# Fitting a helical minibinder to a DUF1871 family protein

A surface that mixes hydrophobic side chains, carboxylates and exposed backbone poses a chemical problem: a binder must cover the nonpolar groups without leaving the polar ones stripped of water and unpaired. The site considered here, on a DUF1871 family protein from Actinomycetes, presented such a mixture. All structures and binding effects below were inferred by computation, not measured.

Target sequence: MDAADPEDDLRRLLNEWDPIGVADLVQDEYDCLITPLLDRLKREAGRTELREFLSHELTDHFGLDHPYDVDGMADRLTVWWTSTHPQI

Starting binder sequence: SFFDLSYPETDEALLAEIKRLILETRAKREAAKGSEEGARTYQAMARELFYYYRQTKARIAAQ

Structure prediction before any mutation:
């Protein structure tokens, strides 16, 4: 992994996940999640907290009413963060 | 509802119109953030358009 800005890395992961299905048009729709997710990852939030945060945001903020893969995304975030910040 | 989308004749025309409206609405995004009401209105408009976008893509994919 390059010495890339963690915000750019996270934006890429969020757009790959793309639960709204808009990454083919816009690449900044999930930017509102970046700071809250980084804050949680920095304080070592577990998978359950990440999953609950993502589920809450998809339902309340983004208004999704269909299945989305929050478990898989919480796993990807945890793996990404520990791979780049192994002190956990 | 913020959008009347009854006029497109096909799902493909509807999808194109939804894309146009998404981009048009997002061009006003920063100005909308200037107030709590503007931000809430933008968010509600975006949710409606994203809902139609997902539904229309799903219909096209099911063909």
């Amino acid at each position: 992994m390059d010495a890339a800005d963690p915000e750019d890395d996270l934006r890429r992961l969020l757009n790959e996940w793309d639960p709204i299905g808009v990454a083919d048009l816009v690449q900044d729709e999930y930017d509102c999640l970046i700071t809250p997710l980084l804050d949680r990852l920095k304080r070592e939030a577990g998978r359950t907290e990440l999953r609950e945060f993502l589920s809450h945001e998809l339902t309340d903020h983004f208004g999704l009413d269909h299945p989305y893969d929050v478990d898989g995304m919480a796993d990807r975030l945890t793996v990404w963060w520990t791979s780049t910040h192994p002190q956990i | 509802s913020f959008f009347d989308l009854s006029y497109p004749e096909t799902d493909e025309a509807l999808l194109a119109e939804i894309k146009r409206l998404i981009l048009e609405t997002r061009a006003k995004r920063e100005a909308a953030k200037g107030s709590e009401e503007g931000a809430r209105t933008y968010q509600a408009m975006a949710r409606e358009l994203f809902y139609y976008y997902r539904q229309t893509k799903a219909r096209i994919a099911a063909q």

Each mutant of the binder was made from, and compared with, the reference, meaning the best design up to that point.

## Tryptophan in place of Ile22, alanine in place of Arg29

In the binder's first helix, Ile22 rested against target Leu25, while Arg29 only grazed target Asp28 and Glu29. The double mutant was predicted to underperform the reference by a wide margin. No reliable complex emerged. Tryptophan may have been too bulky, but the two mutations were not separated.

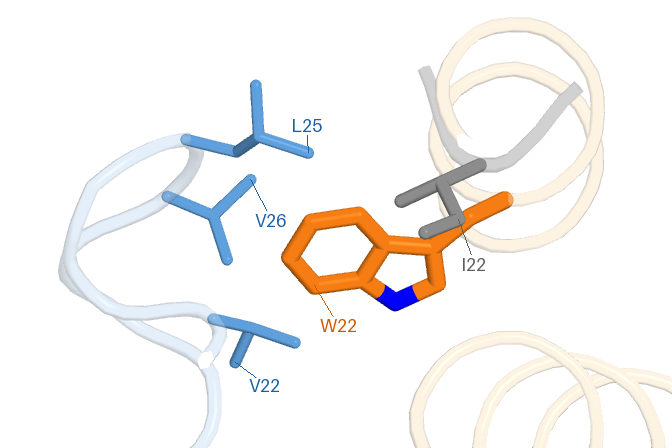
Tryptophan in place of Ile22, overlaid on the reference pose, with the old side chain gray, the new one orange, and target Val22, Leu25 and Val26 blue. Dashes in these pictures mark polar contacts in a single prediction; some don't hold up in repeat predictions, and the text doesn't count them.

## Valine in place of Phe50, arginine in place of Lys57

In the binder's second helix, Phe50 lay against target Ile20, Val22 and Glu29, and Lys57 hydrogen-bonded to the backbone of target Gly21. Together, the mutations were a large loss for predicted binding. The binder could not be placed with confidence. Valine perhaps left the hydrophobic patch underfilled, although the arginine may have contributed.

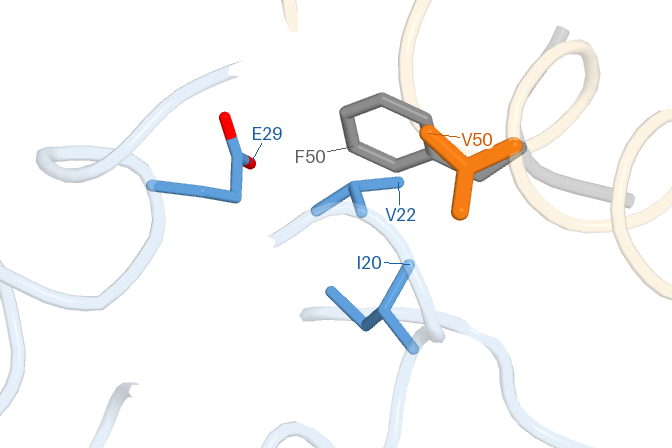
Valine in place of Phe50, overlaid on the reference pose beside target Ile20, Val22 and Glu29.

## Lysine in place of Arg54

Binder Arg54 leaned on target Ile20. Lysine here hurt modelled binding. It traded that contact for a hydrogen bond to the backbone of target Pro19, and binder Arg47 lost its bond to the backbone of target His61. Positive charge alone apparently could not substitute for arginine.

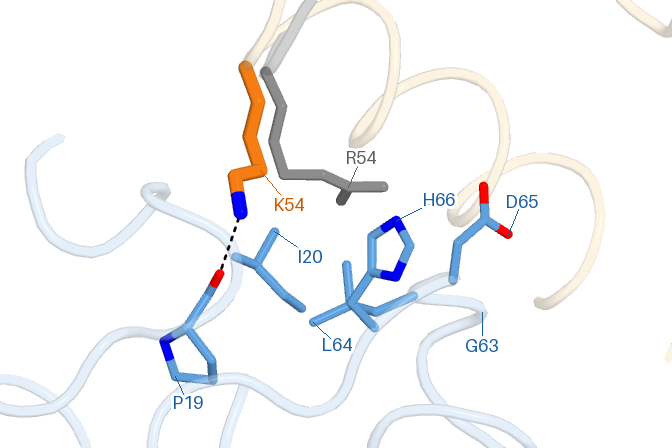
Lysine in place of Arg54, near target Pro19 and Ile20.

## Arginine in place of Tyr42, leucine in place of Arg47

Binder Tyr42 had no consistent target contact, whereas Arg47 hydrogen-bonded to the target backbone at Asp60 and His61 and touched target Phe62 and Gly63. The mutant's predicted affinity came out far behind that of the reference. Its binding geometry was uncertain. Leucine's side chain cannot form hydrogen bonds, a plausible cause, but neither mutation was tested alone.

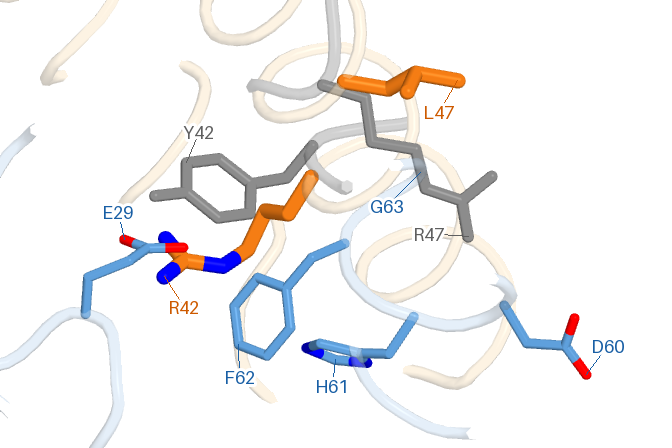
Leucine in place of Arg47 and arginine in place of Tyr42, overlaid on the reference pose near target Asp60, His61 and Phe62.

## Tyrosine in place of Phe50

The ring of binder Phe50 covered target Ile20, Val22 and Glu29. Applied to the reference, tyrosine favored predicted binding. It kept all three contacts and added a hydrogen bond to target Glu29, suggesting that its hydroxyl satisfied a carboxylate at the edge of the hydrophobic patch. This mutant became the reference.

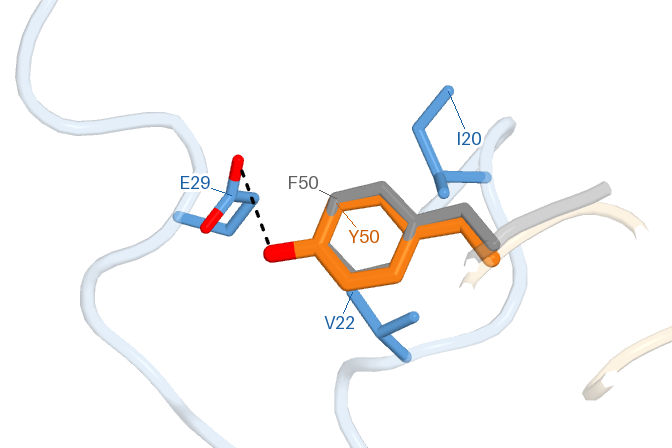
Tyrosine in place of Phe50, with target Ile20, Val22 and Glu29.

## Methionine in place of Arg29

In the new reference, binder Arg29 formed a salt bridge with target Glu29. With methionine, the modelled interface was plausibly less stable. The neutral side chain found no lasting partner, and binder Gln43 lost its hydrogen bond to the backbone of target His61. Removing the charge pair probably mattered.

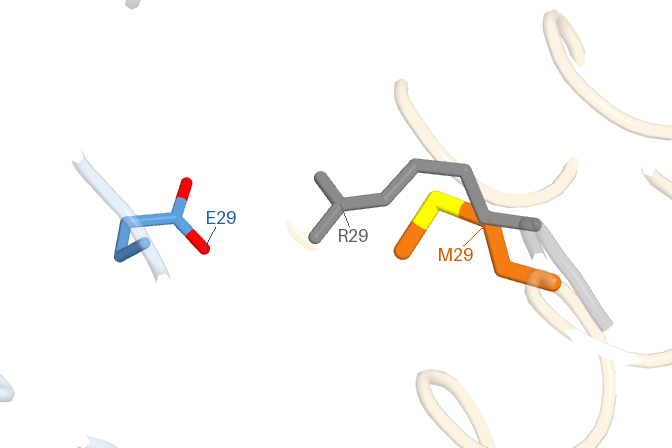
Methionine in place of Arg29, with target Glu29.

## Lysine in place of Arg26, serine in place of Arg47

Binder Arg26 touched target Val26 and formed salt bridges with target Asp28 and Glu29. Binder Arg47 now bonded to the backbone of target Asp60 and lay against target Phe62. The double mutant was computed to fall far short of the reference.

Lysine kept arginine's contacts except the bridge to target Glu29. Serine bonded to the backbone of target Phe62 but no longer packed against that residue. Either shorter side chain could have caused the decline.

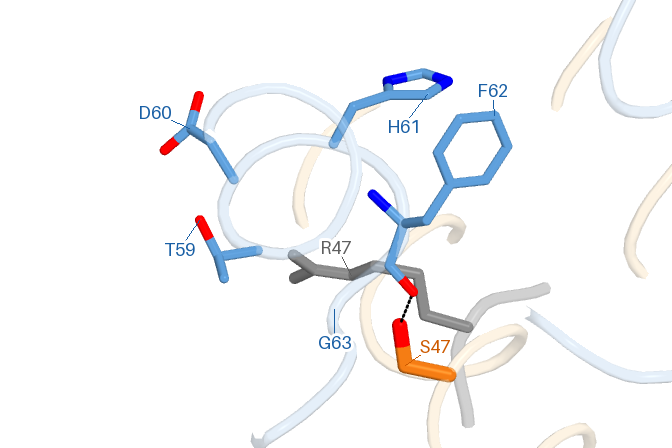
Serine in place of Arg47, beside target Thr59 through Gly63.

## Valine in place of Arg26

This mutation changed only binder Arg26, the partner of target Val26, Asp28 and Glu29. It was a loss for predicted binding. Valine merely brushed target Val26 and Glu29, so the two missing salt bridges were the likely cost.

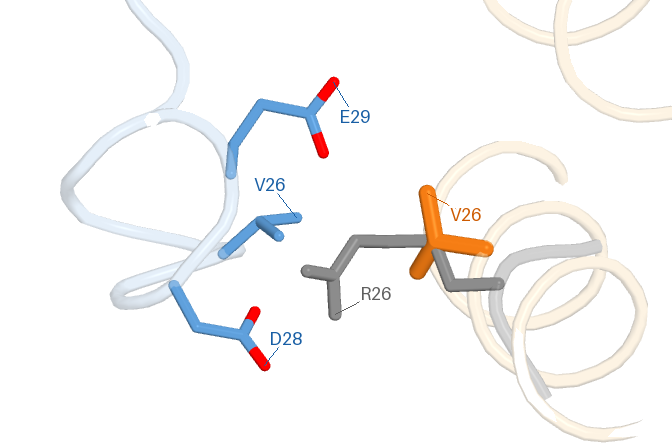
Valine in place of Arg26, with target Val26, Asp28 and Glu29.

## Valine in place of Arg26, asparagine in place of Arg47

In the reference, binder Arg26 still paired with target Asp28 and Glu29, and binder Arg47 reached target Asp60 and Phe62. Changing both helped modelled binding, and both mutations were carried forward.

Valine scarcely reached target Glu29, but asparagine hydrogen-bonded to the target backbone at His61 and Phe62 while packing against the latter. Binder Gln43 exchanged its bond to the backbone of target His61 for one to target Glu29. Since valine alone had been unfavorable, the gain pointed to asparagine, whose short amide seemed well matched to this backbone.

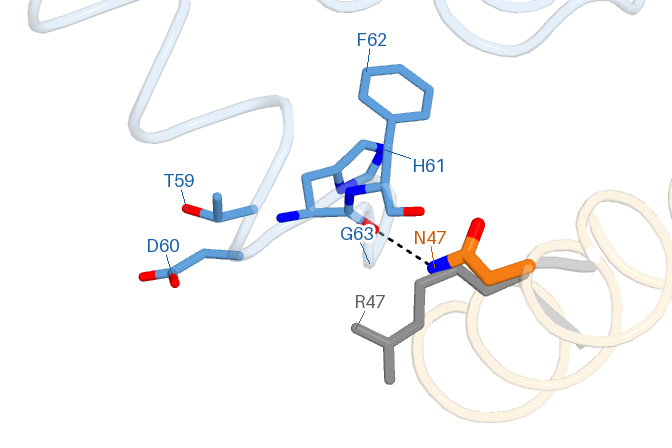
Asparagine in place of Arg47, beside target Thr59 through Gly63.

## Arginine in place of Tyr50

Binder Tyr50 contacted target Ile20, Val22 and Glu29, hydrogen-bonding to the last. With arginine, expected affinity trailed the reference by far. No dependable arrangement was found. Although arginine can pair with glutamate, it probably could not replace an aromatic ring over the nonpolar residues.

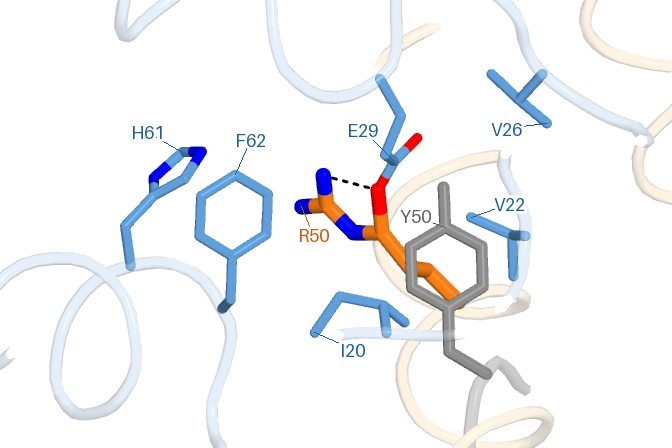
Arginine in place of Tyr50, near target Ile20, Val22 and Glu29.

## Tryptophan in place of Arg54

Binder Arg54 now both touched target Ile20 and hydrogen-bonded to its backbone. Introduced into the reference, tryptophan strongly disfavored predicted binding. The indole settled against target His66 instead, apparently a poor exchange for both interactions.

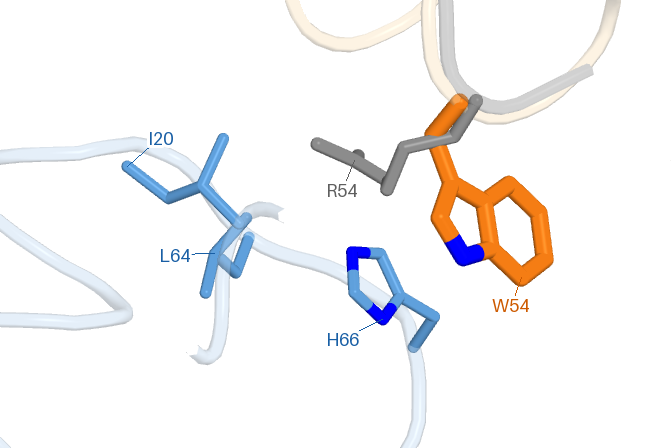
Tryptophan in place of Arg54, with target Ile20, Leu64 and His66.

## Leucine in place of Arg54

Leucine put an aliphatic side chain where binder Arg54 engaged target Ile20. The computed interface was plausibly less stable. Leucine hardly reached that residue, and two other hydrogen bonds disappeared: binder Tyr53 to target Asp24, and binder Lys57 to the backbone of target Gly21. Arginine may have helped hold its neighbors against this loop.

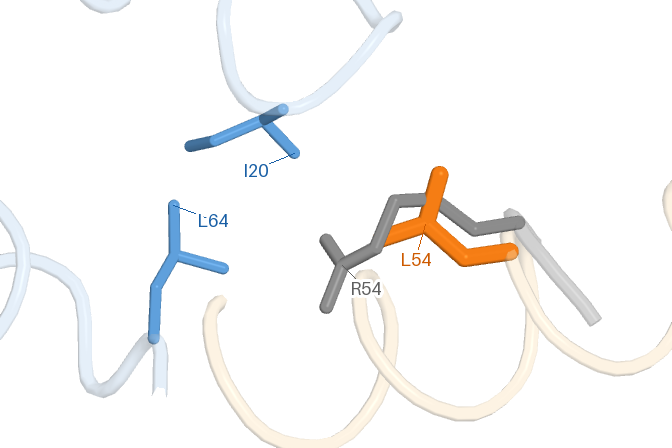
Leucine in place of Arg54, with target Ile20 and Leu64.

## Methionine in place of Tyr50, phenylalanine in place of Arg54

Binder Tyr50 and Arg54 both met target Ile20, and hydrogen-bonded respectively to target Glu29 and the Ile20 backbone. The mutant was predicted to underperform the reference greatly. Its placement remained unresolved. Hydrophobicity alone seemed insufficient, although each mutation's share was unknown.

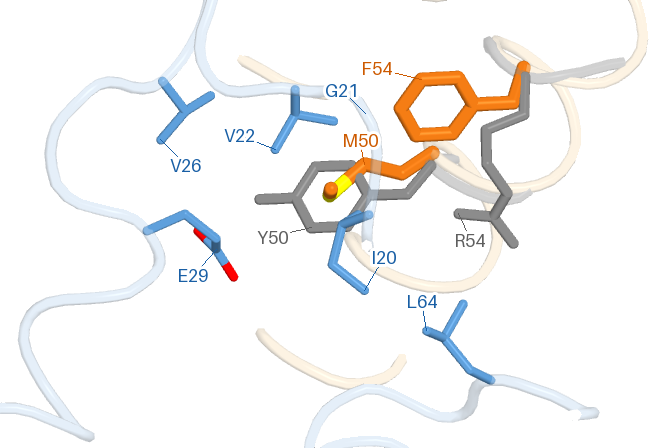
Methionine in place of Tyr50 and phenylalanine in place of Arg54, overlaid on the reference pose near target Ile20, Val22 and Glu29.

## Valine in place of Gln43

Binder Gln43 hydrogen-bonded to target Glu29 and rested against target His61. Valine was a large loss for computed binding. It kept the histidine contact but not the hydrogen bond, suggesting that this position needed glutamine's reach and polar tip.

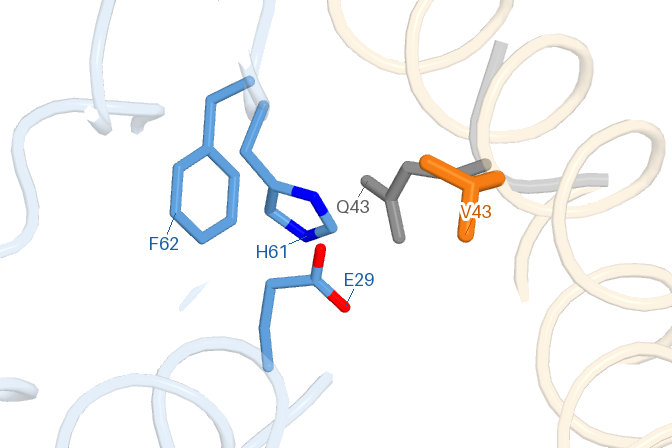
Valine in place of Gln43, with target Glu29, His61 and Phe62.

## Lysine in place of Arg29

Binder Arg29 still formed its salt bridge with target Glu29. Lysine helped predicted binding, and this mutant became the reference. The bridge persisted, as it had not with methionine, but the contacts did not explain lysine's advantage over arginine.

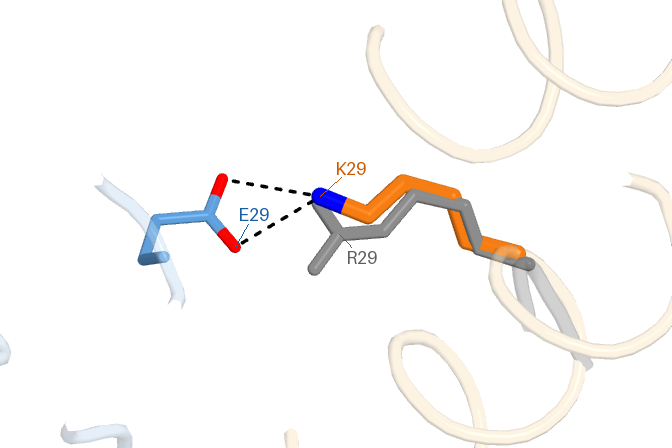
Lysine in place of Arg29, with target Glu29.

## Tryptophan in place of Leu23

Binder Leu23 nestled against target Leu25. The tryptophan mutant's predicted affinity came out far behind. No convincing complex was obtained, perhaps because the large ring crowded a contact suited to leucine.

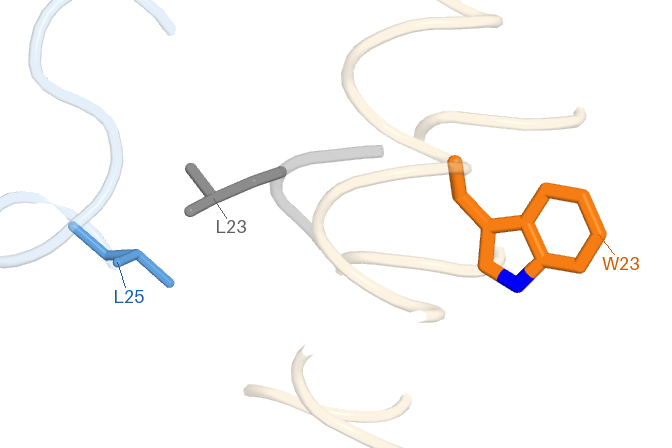
Tryptophan in place of Leu23, overlaid on the reference pose beside target Leu25.

## What the target wanted from a binder

The best design carried valine in place of Arg26, lysine in place of Arg29, asparagine in place of Arg47 and tyrosine in place of Phe50. Its predicted binding ranked far above that of the start, and its interface was modelled with confidence.

Final binder sequence: SFFDLSYPETDEALLAEIKRLILETVAKKEAAKGSEEGARTYQAMANELYYYYRQTKARIAAQ

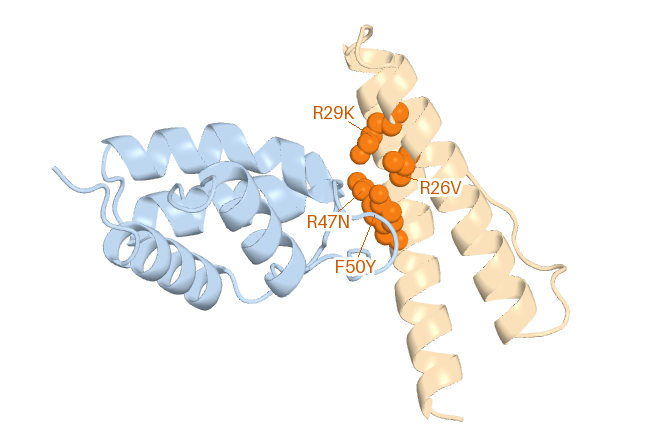
The final complex, with the target pale blue, the binder pale orange, and side chains that differ from the start as orange spheres.

On the binder's second helix, the predictions favored side chains that combined packing with hydrogen bonding: Tyr50 against target Ile20, Val22 and Glu29; Arg54 at target Ile20; Asn47 along the backbone of target His61 and Phe62; and Gln43 between target Glu29 and His61. Binder Tyr53 and Lys57 both engaged target Asp24, although neither was varied alone.

On the first helix, they favored a positive charge at position 29, preferably lysine, opposite target Glu29. Binder Lys19, Ile22 and Leu23 gathered around target Leu25. Binder Val26 touched target Val26, but was retained only alongside Asn47 and was never shown to help by itself.

The predictions argued against tryptophan beside target Leu25, against losing the aromatic ring at binder position 50, and against nonpolar replacements at binder positions 29, 43 and 54, and possibly 47.